The target was a PIN domain-containing protein from Bacteroidota.

Target sequence: MVKSKSIRLIIDSNLWIGFIISNNLNKLDSYIYSNNTRIIFSAALVRELRRTGTKPKLQKYFERYSIDLILQKFDKYIDFHEVISKVNVCRDPNDDFLLALAKDAKADFLITGDKDLLTLKVFEKTKIVTFQAFDQLTAN

Starting nanobody, numbered sequentially along its chain: QVQLQESGGGLVQPGGSLRLSCAASGTSKLSFFMGWYRQAPGKERELVASISRSGRTNYAESVEGRFTISRDNVKNTLYLQMNSLKPEDTAMYYCRDFVNGSWGQGTQVTVSS

All structures and binding effects described here were computed, and none was measured.

The first variant carried F32L+F98N, in CDR1 and CDR3, and its predicted affinity was higher than that of the starting design. Binder F32 had rested against target L71 and Q72, whereas L32 only grazed these and D68 and D75. N98 kept the contact with target F80 but gave up the one with E82. Nearby, binder F33 shifted from target D79 toward D75, and the side chains of binder S52 and S54 gained hydrogen bonds to D75. Removing bulky rings may have let the loops settle around this aspartate, though neither edit could be credited alone. This variant became the parent, the design on which further edits were made.

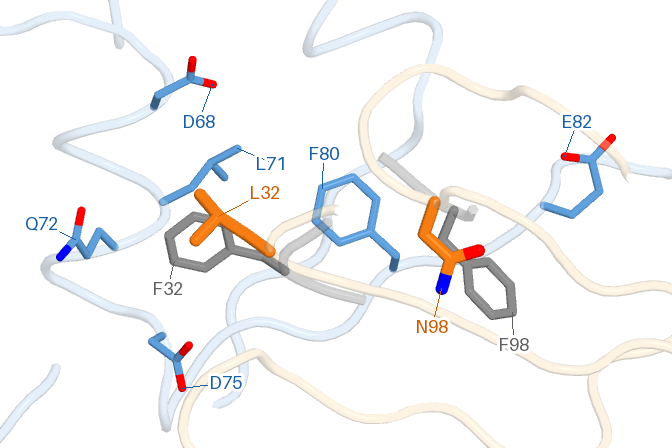
F32L+F98N beside target L71, Q72, F80 and E82, with old side chains in gray, new ones in orange and target residues in blue. Throughout, dashed lines are the polar contacts of just the one model drawn; only those that persist from model to model count as bonds in the text.

F33Y, in CDR1, lowered predicted affinity. The phenylalanine had lain against target D75, I78 and F80. Tyrosine still met I78 and F80, touched L71, and added hydrogen bonds to D75 and the backbone of L71. Burying a hydroxyl costs its bonds to water, and the new bonds may not have repaid that cost.

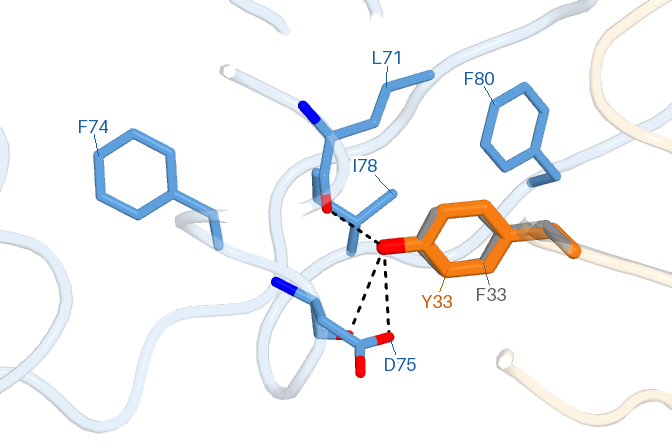
F33Y among target L71, F74, D75, I78 and F80.

With N98R, predicted affinity stayed about level with the parent's. Arginine retained the asparagine's contact with target F80, adding a hydrogen bond to that residue's backbone and a salt bridge to E82. Binder Y37 also engaged target E82, and binder V99 reached target V46. The extra contacts brought no clear benefit, and the edit was not kept.

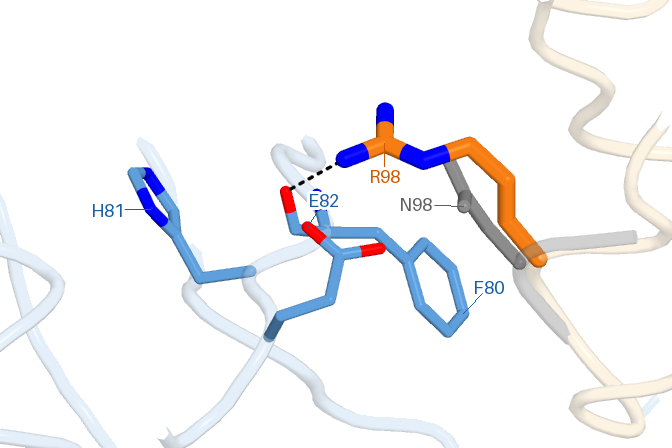
N98R next to target F80, H81 and E82.

N98K also left predicted affinity essentially unchanged. Lysine made the same backbone hydrogen bond to target F80, with the same gains at binder Y37 and V99, but formed no salt bridge. Neither long, positive side chain improved on asparagine, which remained in the parent.

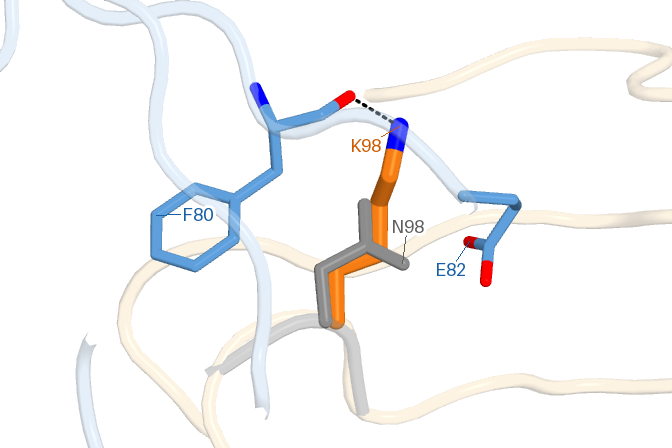
N98K with target F80 and E82.

The next variant, N58R in CDR2, had higher predicted affinity. The short asparagine had scarcely reached target D79. Arginine lay along D79 and H81, formed a salt bridge with D79 and hydrogen-bonded to the backbone of F80. Its length and charge probably suited this target strand, which offered both a carboxylate and an accessible backbone. N58R was carried forward.

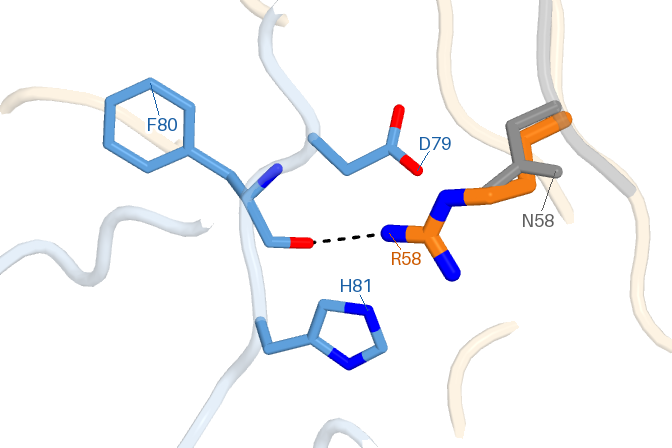
N58R alongside target D79, F80 and H81.

F33I made predicted affinity far lower. In the parent, the ring had contacted target L71, D75, I78 and F80. With isoleucine, the binder could not be placed reliably on the target, so there were no new contacts to compare. A branched side chain, although hydrophobic, was presumably a poor substitute for a flat ring across this patch.

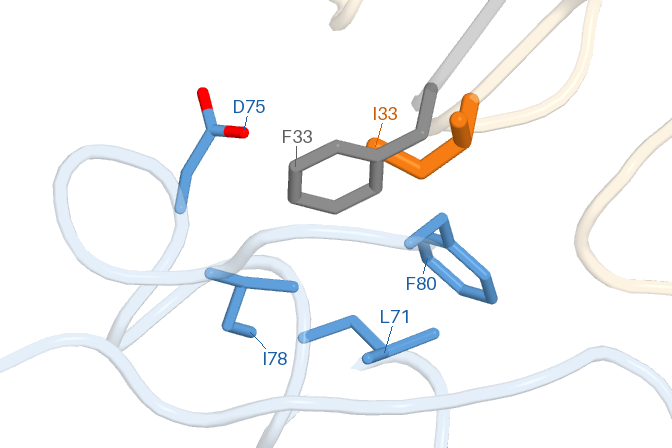
F33I with target L71, D75, I78 and F80.

R53K, in CDR2, made little difference to predicted affinity. Arginine had hydrogen-bonded to target D75 through its own backbone, while lysine only brushed D75. The arginine side chain seemed to contribute little, and the parent stayed as it was.

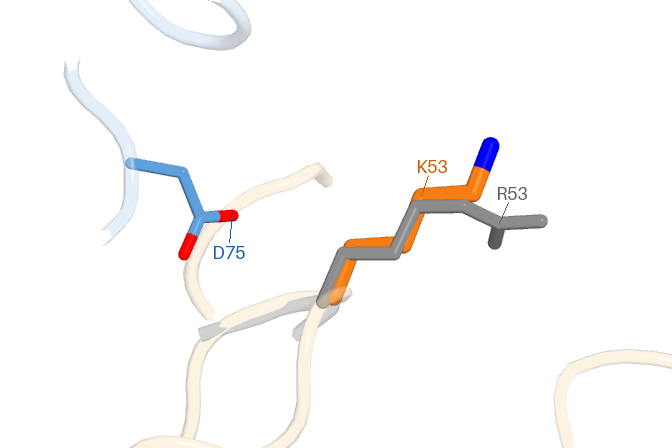
R53K near target D75.

For S54R+N98M, in CDR2 and CDR3, predicted affinity was much lower. Binder S54 had held target D75 through both backbone and side-chain hydrogen bonds, and R54 merely leaned against it. M98 touched target F80 as asparagine had, and binder R58 came close to the like charge of target R8. The lost bonds to D75 were a plausible cause, but the two edits were not tested separately.

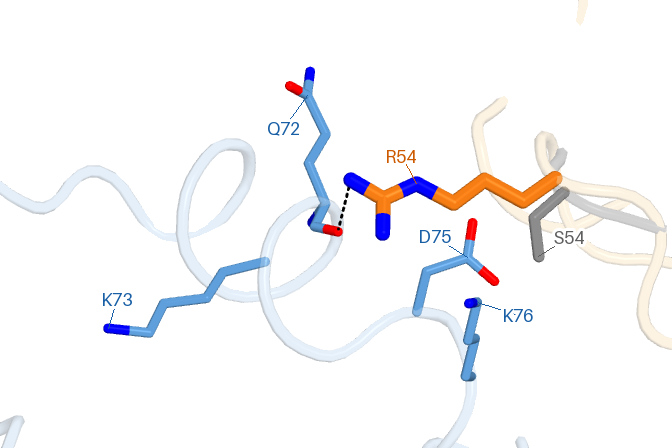
The S54R edit with target Q72, K73, D75 and K76.

N98D raised predicted affinity. Aspartate sat against target F80 just as asparagine had, so its own contacts did not explain the gain. Elsewhere, binder framework residue R45 formed a salt bridge with target E82, while binder R58 lost its contact with target H81. The new charge may have acted indirectly, by favoring an arrangement that paired R45 with E82. The parent now held L32, R58 and D98.

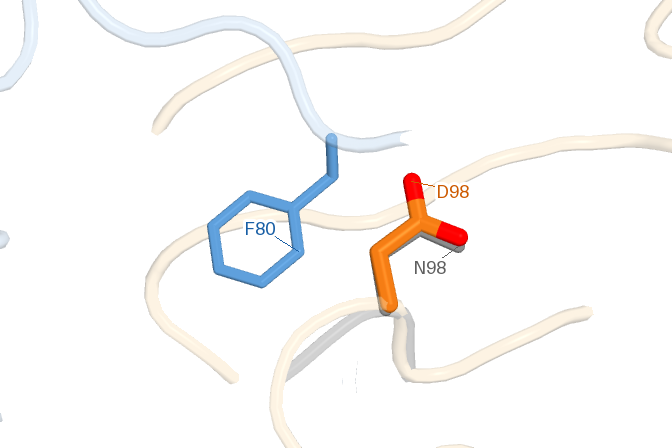
N98D beside target F80.

R53K was tried again on this parent, and predicted affinity hardly moved. Arginine had made only glancing contact with target Q72 and D75, and lysine with D75 alone. This again suggested a peripheral side chain, and R53 stayed.

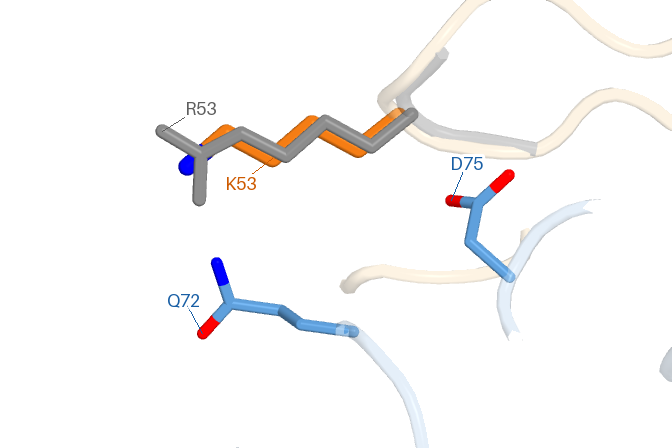
R53K with target Q72 and D75.

Combining F33Y+S54R gave far lower predicted affinity. Y33 kept the ring's contacts with target I78 and F80 and hydrogen-bonded to D75, while R54 replaced the serine's hydrogen bonds to D75 with a salt bridge. Binder S52 lost its bond to D75 as well, and binder L32 and V99 lost touch with target D68 and V46, respectively. F33Y alone had cost less on an earlier parent, which suggested that S54R added to the damage despite its complementary charge.

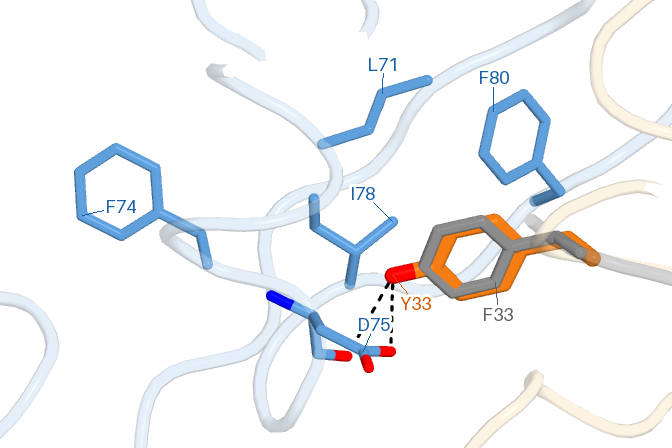
The F33Y edit with target L71, F74, D75, I78 and F80.

S54Y+R56K, both in CDR2, also lowered predicted affinity sharply. Y54 engaged target Q72 in place of the serine's partner, D75. K56 preserved the salt bridge to target D79 but lacked the arginine's hydrogen bonds to the backbone of K76 and I78. Lysine can match arginine's charge but not its broad array of hydrogen-bond donors. The losses at either position, or both, could have caused the drop.

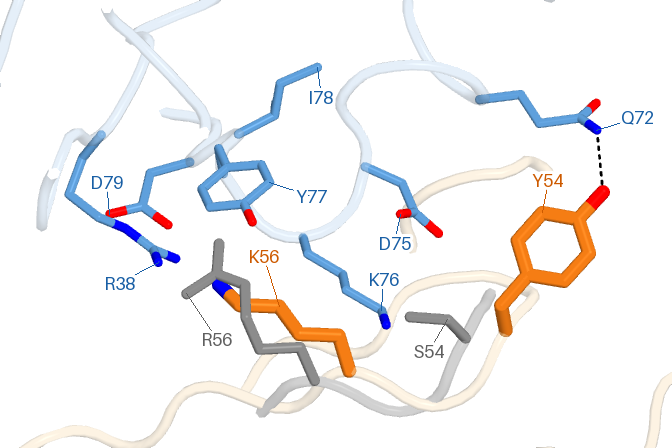
S54Y+R56K among target R38, Q72, D75, K76, I78 and D79.

The D98L variant had lower predicted affinity than the parent. Leucine still contacted target F80, but binder R96 replaced R45 as the salt-bridge partner of target E82, and binder N100 lost its hydrogen bond to target R50. A more hydrophobic neighbor for F80 apparently did not make up for these changes in the surrounding polar contacts.

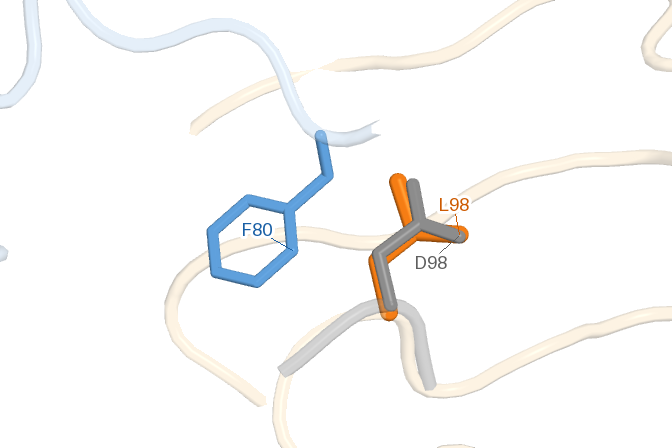
D98L beside target F80.

With R56Y+D98S, predicted affinity fell. Y56 stayed against target K76 but lost the arginine's salt bridge to D79 and its bonds to the target backbone. S98 still touched target F80. The bridge from binder R45 to target E82 disappeared, as did the bond from binder R58 to the backbone of target F80, although binder Y37 gained contact with E82. Weaker polar pairing was a likely cause, with each edit's share unresolved.

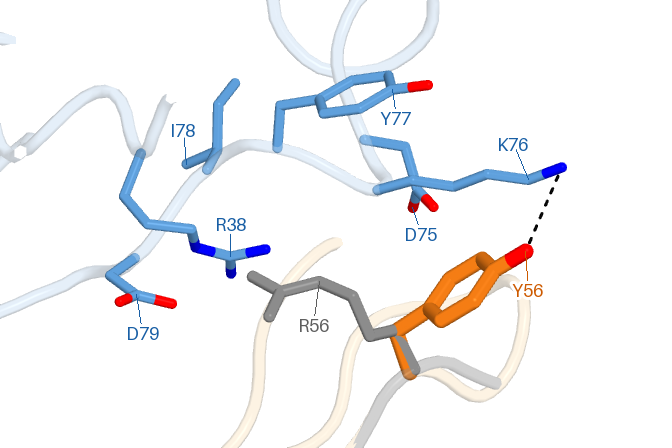
The R56Y edit with target R38, K76, I78 and D79.

S54I+N100W, in CDR2 and CDR3, resulted in much lower predicted affinity. I54 rested on target D75 and K76 without the serine's hydrogen bonds, and W100 lay against target R50 without the asparagine's. Binder R45 also lost its bridge to target E82. Both edits traded hydrogen bonds for bulk beside a charged residue, probably a poor exchange, though neither could be blamed alone.

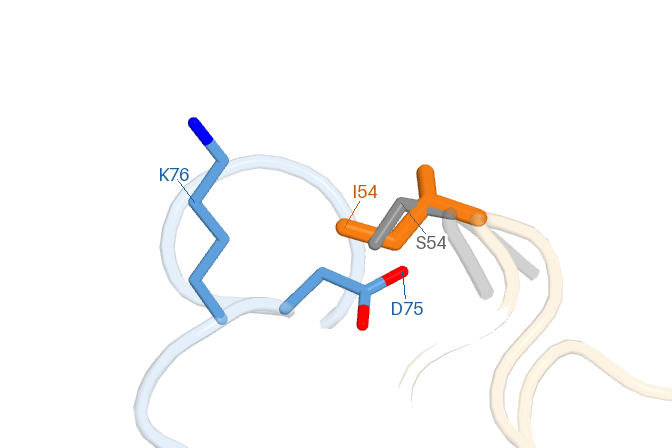
The S54I edit with target D75 and K76.

The best design overall was the parent established by N98D. It differed from the start by F32L+N58R+F98D, had far higher predicted affinity, and its interface was modelled with confidence.

Final sequence: QVQLQESGGGLVQPGGSLRLSCAASGTSKLSLFMGWYRQAPGKERELVASISRSGRTRYAESVEGRFTISRDNVKNTLYLQMNSLKPEDTAMYYCRDDVNGSWGQGTQVTVSS

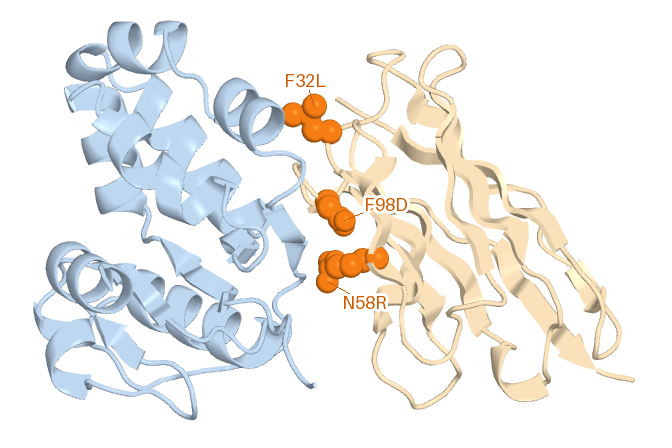
The final complex, with the target in pale blue, the binder in pale orange and the side chains changed by F32L+N58R+F98D as orange spheres.

Taken together, the predictions favored a binder that covered the target's hydrophobic patch and paired closely with the acidic residues around it. Binder position 33 did best with phenylalanine against target I78 and F80, supported by binder V99 on target V46, L71 and F80 and by binder L32 on the helix bearing target D68, L71 and Q72. Small hydroxyl side chains at binder 52 and 54 held target D75, while arginines at binder 56 and 58 engaged both target D79 and the neighboring backbone. Aspartate was favored at binder 98, accompanied by a salt bridge from binder R45 to target E82, and binder N100 supplied a hydrogen bond to target R50. Binder position 53 accepted either arginine or lysine.

The predictions disfavored tyrosine or isoleucine at binder 33 and leucine in place of D98. They also disfavored every variant that enlarged binder S54 or replaced R56 or N100, although those edits were only seen in pairs. Added contacts alone were a poor guide to predicted affinity, especially when they displaced the serine hydrogen bonds to target D75.